Scientist: How does a nanobody hold a site where an exposed tryptophan and other greasy side chains sit among acidic groups and loop backbone? Covering the first kind of surface must be reconciled with satisfying the polar atoms of the second. The target is large ribosomal subunit protein eL22, from Bilateria.

Target sequence: MAPMKKPVAKGGKKKKQVLKFTLDCTHPVEDGIMDAANFEQFLQERIKVNGKAGNLGGGVVTIERSKSKITVTSEVPFSKRYLKYLTKKYLKKNNLRDWLRVVANSKESYELRYFQINQDEEEEEDED

Starting nanobody: EVQLVESGGGLVQAGGSLRLSCVASGITLSNHFNAWYRQPPGNERDWVATIRRDLTLYADSVKGRFTVSRDNAKNTLYLQMNSLEPEDTATYYCWDKDAKIWGQGTLVTVSS

Backbone model:
């Protein structure tokens, strides 16, 4: 946008699209095996923007937590699958990979769901 | 009727061991998500350990000292507590997530 006043209407790089993804951690957090604030901090430290982690691109990505749900909002291109990848890394770091799957429950959300006993063999396809 | 009944609590000196039991009736614990929690005097209930089939998880404060296990033939959940410390003093509860029930608790007191 830069110095654009009126004549700019054309082909502007309007980053109007705001991407918003949620991670629902309710089940493991309520069961005491996962700390939502710790996970939020992990995401703040690990999300890379333009190859740089730790500063969320100077604010173009924001992370908010409401109870046990974490919302990642991005003003720049940001992959839902990248968020799944980071979530799996967190689960592995915390010895939760054998307990929890990262399941897409909508186009813009993930849920941490326990493996089902009768379905464990069939639902392990969510490997990296 | 569905019940969880804890037992095995008592007074023990620091460094000692206790084994808690949680006997279920009216439900079968096999393959259930079971947990132990504890409530220290005047504090909130804290998670201790969880078991589901052969998978276990422990709170950092008890890792390496406590072991959760289950005997499916006896329909009983266990918590083996070793190297007990005064901060482990609490009422211990078992929980079954699938049935959404708690036991009534068993008191563990660890003296210094």
């Amino acid at each position: 946008m830069a110095p654009m006043k009126k004549p700019v209407a054309k082909g502007g790089k309007k980053k109007k699209q705001v991407l918003k993804f949620t991670l629902d951690c309710t089940h493991p957090v309520e069961d005491g095996i996962m700390d939502a604030a710790n996970f939020e901090q992990f995401l703040q430290e690990r999300i890379k923007v333009n190859g740089k982690a730790g500063n969320l691109g100077g604010g173009v990505v924001t992370i908010e937590r409401s109870k046990s749900k974490i919302t990642v909002t991005s003003e720049v291109p940001f992959s839902k699958r990248y968020l799944k990848y980071l979530t799996k890394k967190y689960l592995k770091k915390n010895n939760l990979r054998d307990w929890l799957r990262v399941v897409a429950n909508s186009k813009e959300s993930y849920e941490l769901r326990y493996f089902q006993i009768n379905q464990d063999e069939e639902e392990e396809e969510d490997e990296d | 009727e569905v019940q969880l009944v804890e037992s095995g609590g008592g007074l023990v000196q620091a460094g000692g061991s206790l084994r808690l039991s949680c006997v279920a009736s009216g439900i079968t614990l096999s393959n259930h998500f079971n947990a132990w929690y504890r409530q220290p005097p005047g504090n909130e209930r804290d998670w201790v350990a969880t078991i589901r089939r052969d998978l276990t998880l422990y709170a950092d404060s008890v890792k390496g000292r406590f072991t959760v296990s289950r005997d499916n033939a006896k329909n009983t959940l266990y918590l083996q507590m070793n190297s007990l410390e005064p901060e482990d003093t609490a009422t211990y509860y078992c929980w079954d997530k699938d049935a959404k029930i708690w036991g009534q608790g068993t008191l563990v007191t660890v003296s210094s």

Colleague: The structures, and every gain, loss or tie we discuss, are estimates from computation rather than measurements. Numbering runs sequentially along each chain, with no antibody scheme. In the starting model, the binder's CDR2 gathers around target W99 and reaches I117, while framework Y37 and CDR3 K97 meet target D31. Each mutant is compared with the reference, the best design up to that point.

Scientist: Take L55V. The binder's L55, in CDR2, rests against target D98 and W99.

Colleague: It ranks lower, and the model cannot place the binder reliably. Valine is shorter and branches next to the backbone, so it may fit poorly against that pair.

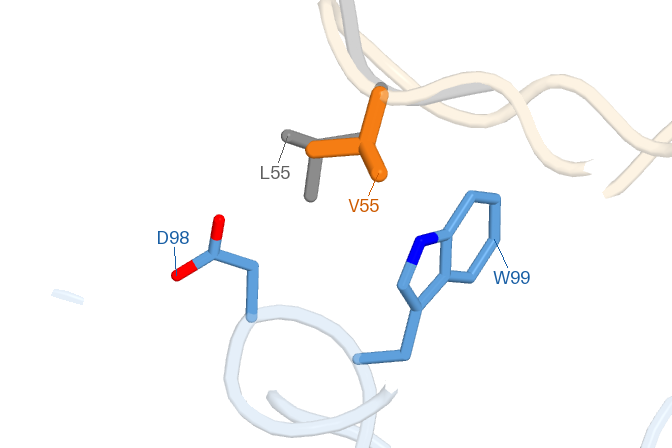
L55V laid onto the earlier pose near D98 and W99, with the old side chain gray, the new one orange and target residues blue. The close-ups each come from a single predicted structure, whose polar contacts are dashed; the discussion ignores those that don't recur across predictions.

Scientist: What about R52A? This CDR2 arginine touches target W99 and I117 and hydrogen-bonds to the backbone of F115.

Colleague: That is predicted to be harmful, with no dependable pose. Alanine probably leaves too little side chain to cover W99, and it offers no polar group.

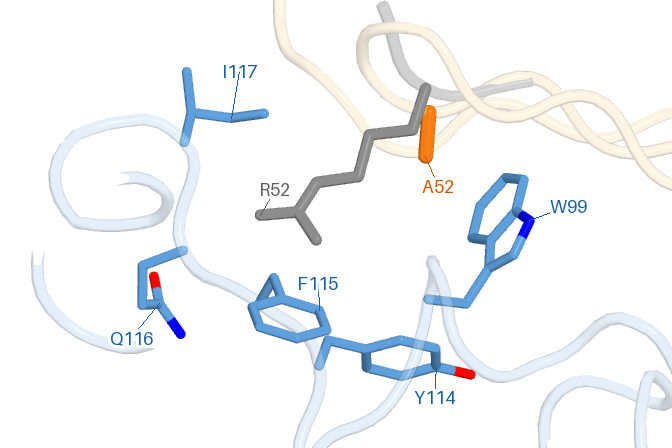
R52A laid onto the earlier pose, with target W99, F115 and I117.

Scientist: N31P/R52L changes the same arginine along with the binder's N31, which lies against target I117 from CDR1.

Colleague: The pair scores below the reference, and its placement is uncertain. Leucine gives up hydrogen bonding and proline constrains the loop, but either could be responsible.

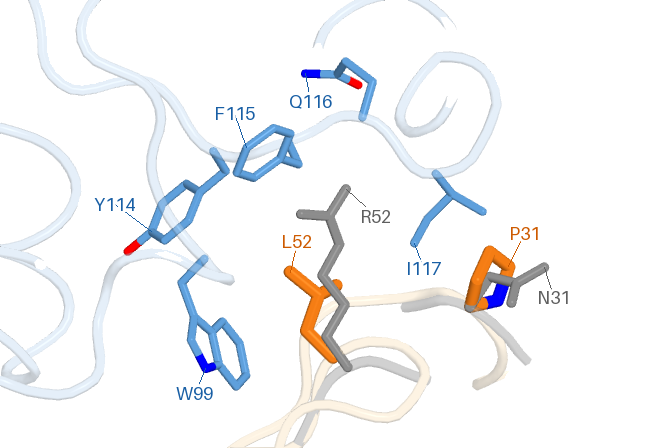
N31P/R52L laid onto the earlier pose, with target W99, F115 and I117.

Scientist: And R52Y/K97V? Besides R52, that replaces the CDR3 lysine that touches target D31 and forms a salt bridge with it.

Colleague: Computed binding goes down, again without a settled pose. Valine cannot pair with a carboxylate, and tyrosine puts a rigid ring where a flexible chain was. Their effects cannot be separated here.

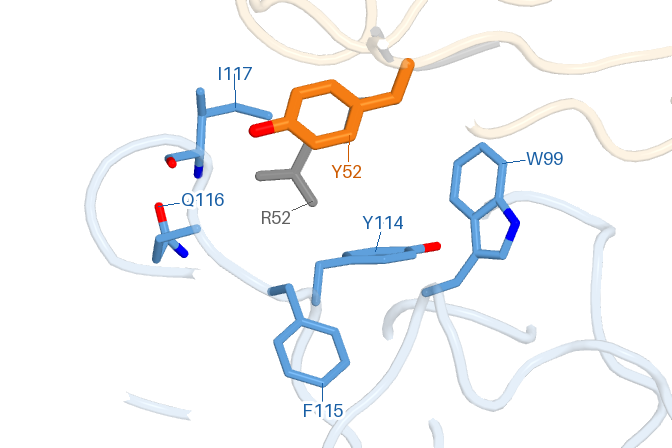
The R52Y substitution laid onto the earlier pose, with target W99, F115 and I117.

Scientist: The binder's L57, in CDR2, nestles among target I33, L96 and W99. What does L57F do?

Colleague: It ranks lower, and no trustworthy arrangement emerges. Both side chains are hydrophobic, so shape is the likely issue: a broad, flat ring may not fit where leucine does.

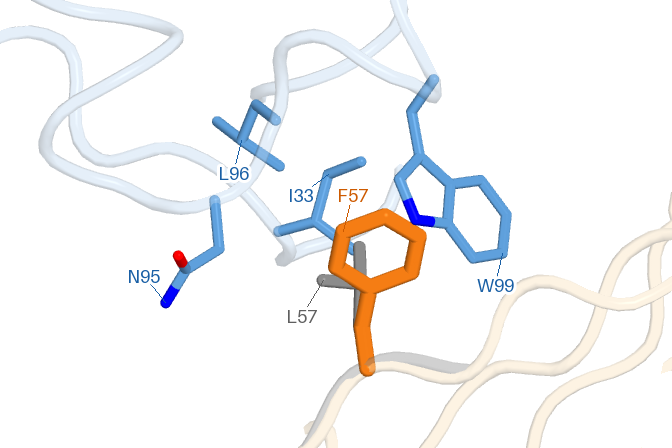
L57F laid onto the earlier pose, with target I33, N95, L96 and W99.

Scientist: D54R reverses a charge in CDR2, at a position with no lasting contact with the target.

Colleague: It is predicted to be helpful and becomes the reference. R54 makes no lasting contact either, though the binder's Y37 now leans on target D31 as well as hydrogen-bonding to its backbone. Extra positive charge may suit the acidic groups in this region, but the contacts do not establish a cause.

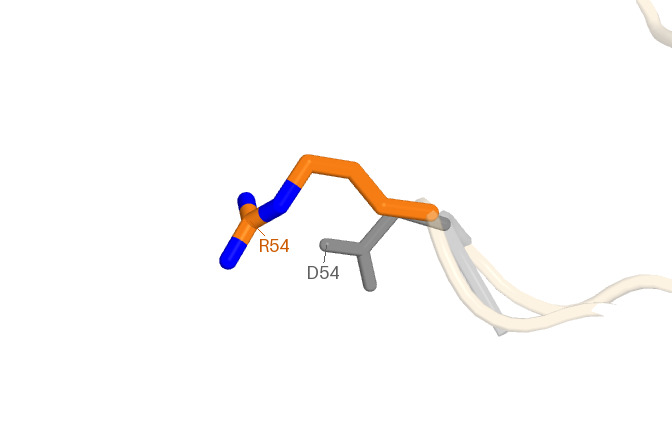
D54R, with no target residue close enough to be drawn.

Scientist: With R54 in place, consider R52D/R53M. R52 still meets target W99, F115 and I117, and its CDR2 neighbor R53 touches I117.

Colleague: This mutant scores far below the reference and has no reliable pose. Replacing two positive charges and adding a negative one could be costly near an acidic surface, although neither substitution is tested alone.

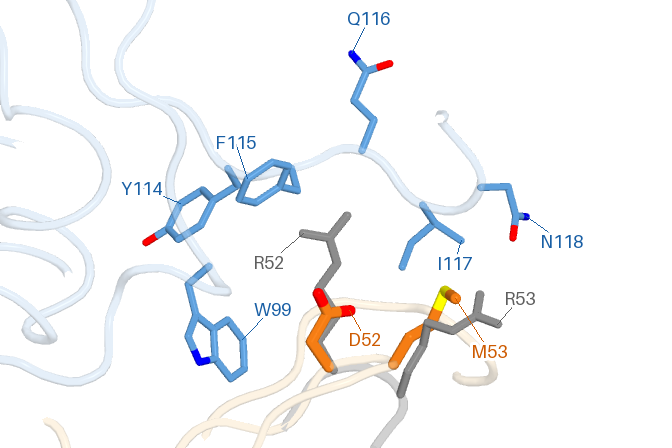
R52D/R53M laid onto the earlier pose, with target W99, F115 and I117.

Scientist: How does L55K fare, at the leucine beside target D98 and W99?

Colleague: Computed binding goes up, and K55 is carried forward. It touches the same residues as leucine. Its long carbon chain can plausibly lie along the tryptophan while its charged tip suits the acidic surroundings, though no salt bridge appears.

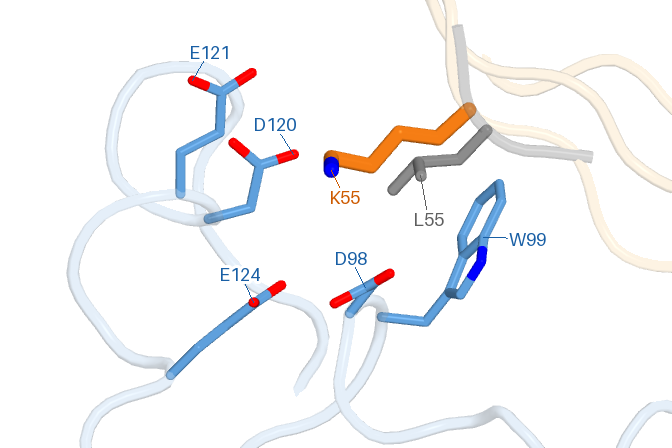
L55K, with target D98, W99, D120, E121 and E124.

Scientist: R52Q replaces the arginine that spans target W99 and I117 and bonds to the F115 backbone.

Colleague: It ranks higher, so Q52 joins R54 and K55 in the reference. Glutamine keeps the W99 and I117 contacts but loses the F115 hydrogen bond, while the binder's K55 gains one to the backbone of target D98. A slimmer polar side chain may let the loop settle differently. The F115 bond is evidently dispensable in this model.

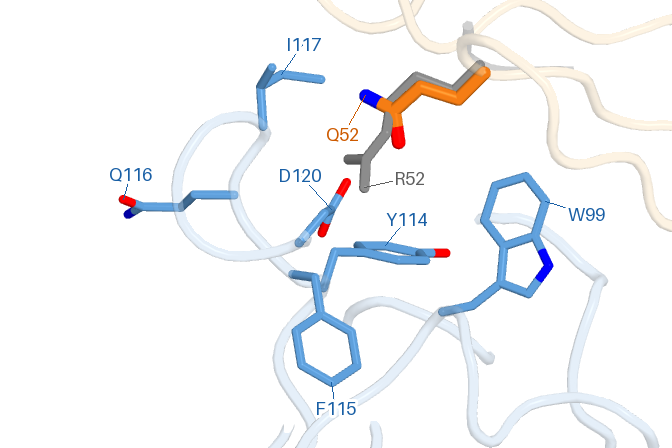
R52Q, with target W99, F115, I117 and D120.

Scientist: What happens with K97Y? The binder's lysine now forms its salt bridge with target D31 and also touches Y114.

Colleague: That is predicted to be very harmful, and the binder's position becomes uncertain. This time the lysine changes alone. Tyrosine cannot replace the charge pairing, which suggests that the salt bridge matters, although the ring's bulk could contribute.

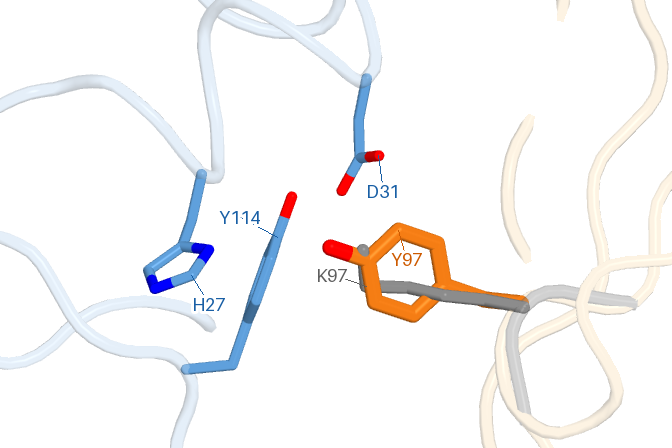
K97Y laid onto the earlier pose, with target H27, D31 and Y114.

Scientist: Then F33W/R53G. The binder's F33, in CDR1, sits against target W99 and Y114, and R53 against I117.

Colleague: The pair scores above the reference, and both are kept. W33 retains W99 and Y114 and also reaches target D31 and I33. G53 only grazes I117, which the binder's N31 now contacts again. The larger ring probably fills more of the space between those target residues, and glycine may relax CDR2, but neither can take the credit alone.

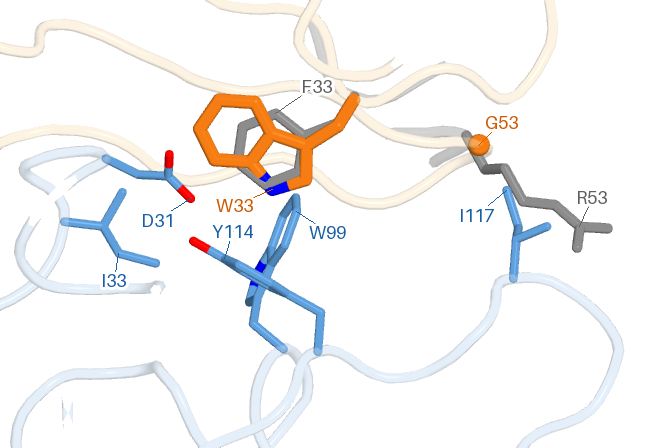
F33W/R53G, with target D31, I33, W99, Y114 and I117.

Scientist: In this reference, the binder's Q52 touches just W99. What about Q52H?

Colleague: Computed binding goes down sharply. Histidine touches both target W99 and I117, so the contacts do not explain the loss. Its ring may be less adaptable than glutamine's chain.

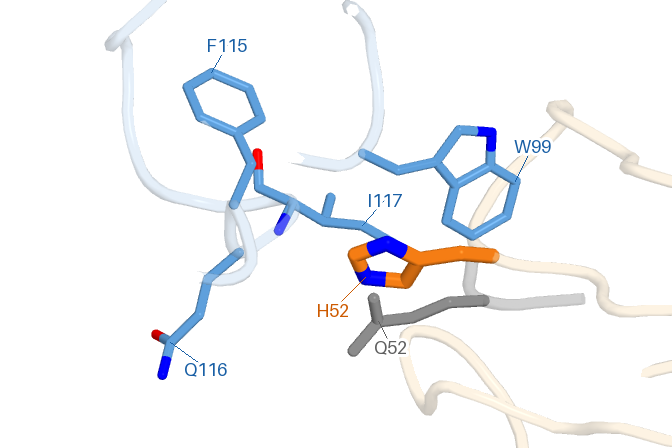
Q52H, with target W99, F115, Q116 and I117.

Scientist: Q52R puts the original arginine back in place of that glutamine against W99.

Colleague: It ranks far lower. Arginine recovers the I117 contact and the hydrogen bond to the F115 backbone, so having more contacts does not guarantee a better prediction. Perhaps its bulk is awkward alongside the binder's W33 and K55, but that is conjecture.

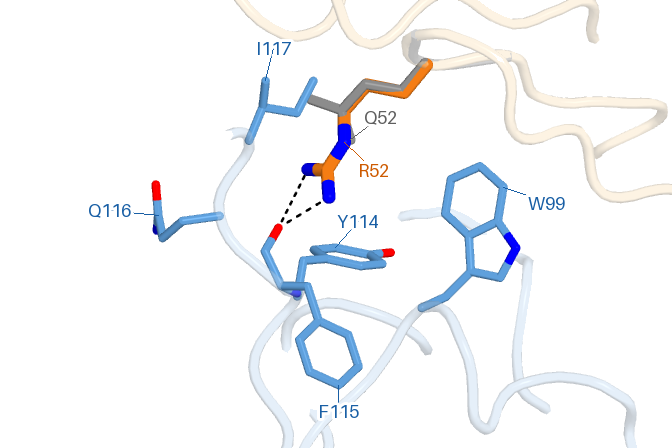
Q52R, with the old binder laid onto the new pose near target W99, F115 and I117.

Scientist: The binder's K55 lies along target D98 and W99 and hydrogen-bonds to the D98 backbone. How does K55H compare?

Colleague: It scores below the reference. Histidine still touches both residues, but trades the D98 bond for one to target D120. That exchange, perhaps with the loss of a full positive charge, seems unfavorable.

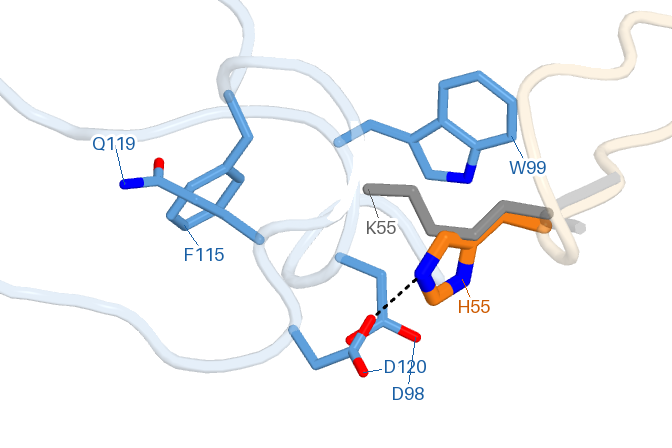
K55H, with target D98, W99 and D120.

Scientist: And K55I, at the same spot by D98 and W99?

Colleague: It is predicted to be strongly harmful, leaving no convincing pose. Isoleucine has neither the charge nor the hydrogen-bonding tip. Like valine, it also branches beside the backbone, and since leucine does hold a pose, that shape may be part of the problem.

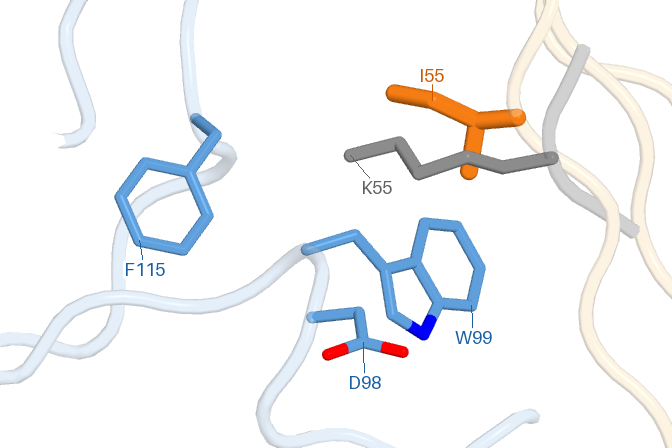
K55I, with target D98, W99 and F115.

Scientist: L57V/K97S changes the leucine now surrounded by target I33, N95, L96 and W99, together with the lysine paired with D31.

Colleague: This mutant ranks much lower, and the model finds no firm placement. Valine probably underfills the hydrophobic patch, and serine cannot form the salt bridge. Either might be enough.

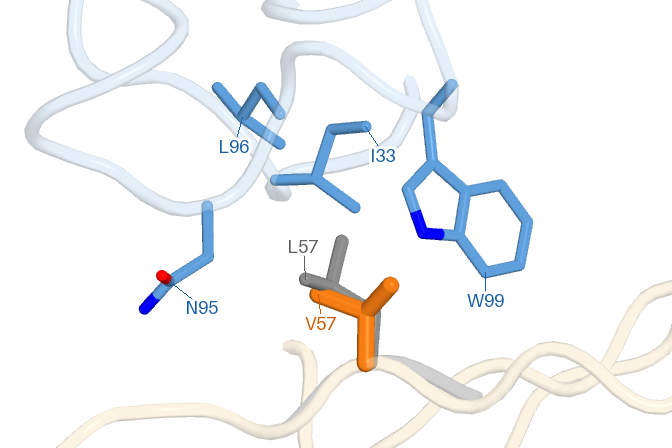
The L57V substitution laid onto the earlier pose, with target I33, N95, L96 and W99.

Scientist: What about T56D? This CDR2 threonine only brushes target W99.

Colleague: It is predicted to be harmless, ranking about level, and the reference keeps T56. Aspartate is just as marginal to W99. The position probably lies too far toward the edge to matter much, and it shows that added negative charge is not penalized everywhere.

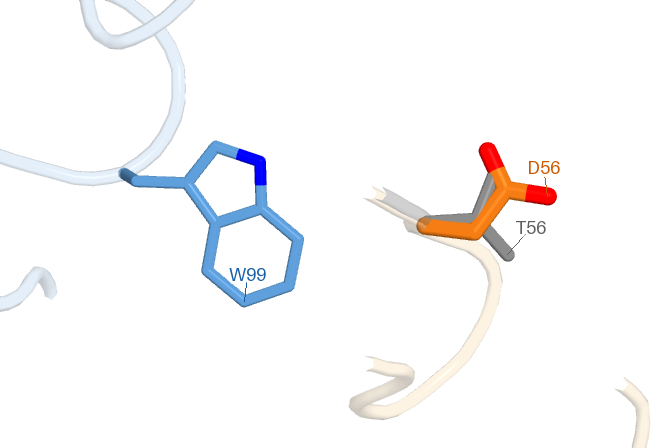
T56D, with the old binder laid onto the new pose near target W99.

Scientist: The binder's T50, also in CDR2, sits directly against target W99. What does T50A do?

Colleague: Computed binding goes down steeply. Alanine still touches W99, so no contact partner is lost to explain it. The smaller side chain may fit less snugly or support the neighboring binder residues less well.

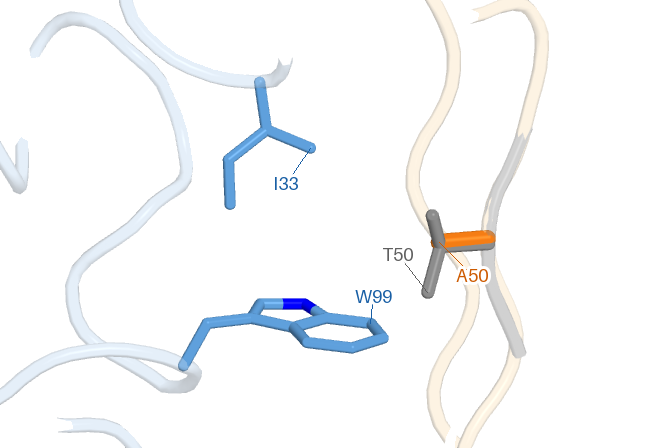
T50A, with target I33 and W99.

Scientist: And T50K, replacing the same threonine against W99?

Colleague: It scores far below the reference, with no credible pose. A long, charged chain probably has no room there. Together with alanine, this suggests a closely fitted position.

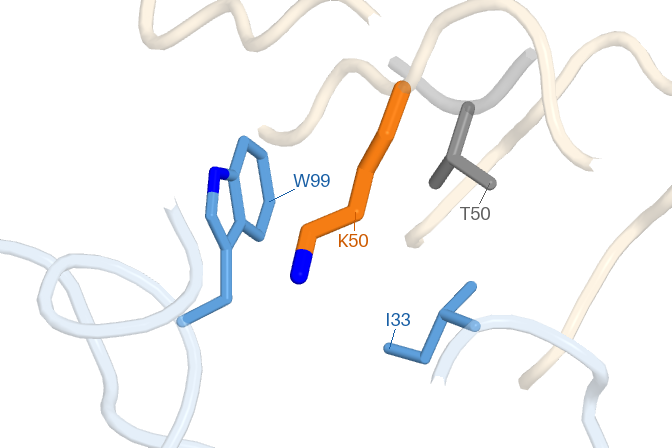
T50K, with target I33 and W99.

Scientist: Which design comes out best overall?

Colleague: The one carrying F33W/R52Q/R53G/D54R/L55K. It ranks far higher than the start, and its interface is predicted with confidence, though actual binding is unknown.

Final sequence: EVQLVESGGGLVQAGGSLRLSCVASGITLSNHWNAWYRQPPGNERDWVATIQGRKTLYADSVKGRFTVSRDNAKNTLYLQMNSLEPEDTATYYCWDKDAKIWGQGTLVTVSS

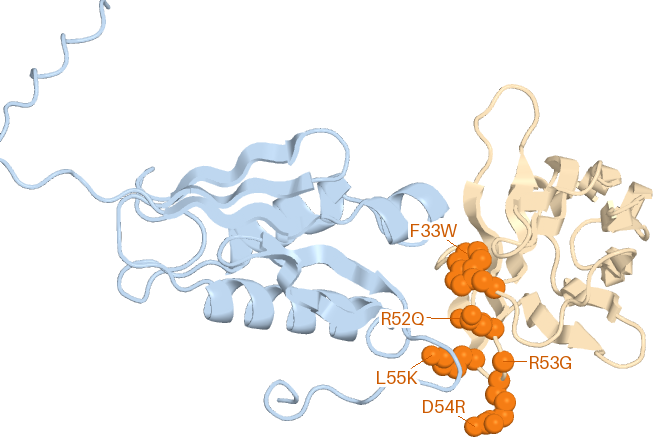
The whole final complex, with the target pale blue, the binder pale orange and the side chains that differ from the start as orange spheres.

Scientist: So what does this target want from a binder?

Colleague: The predictions favor a close fit around target W99, made by the binder's W33, T50, Q52, K55 and L57. That means a large aromatic ring at 33, favored together with glycine at 53, a compact threonine at 50 and a flexible, neutral polar chain at 52. Position 55 favors lysine, which reaches the D98 backbone, and 57 favors leucine against target I33 and L96.

They also favor holding target D31 with a salt bridge from binder K97 and a backbone hydrogen bond from Y37. Binder W47 covers target G32 and I33, and binder N31 meets I117, although Y37, W47 and N31 are never varied alone. Away from the main contacts, arginine is preferred to aspartate at 54, while 56 tolerates aspartate.

The predictions argue against giving up K97, shrinking or lengthening T50, putting phenylalanine at 57, using valine, isoleucine or histidine at 55, or replacing Q52 with histidine or arginine, even when that adds contacts.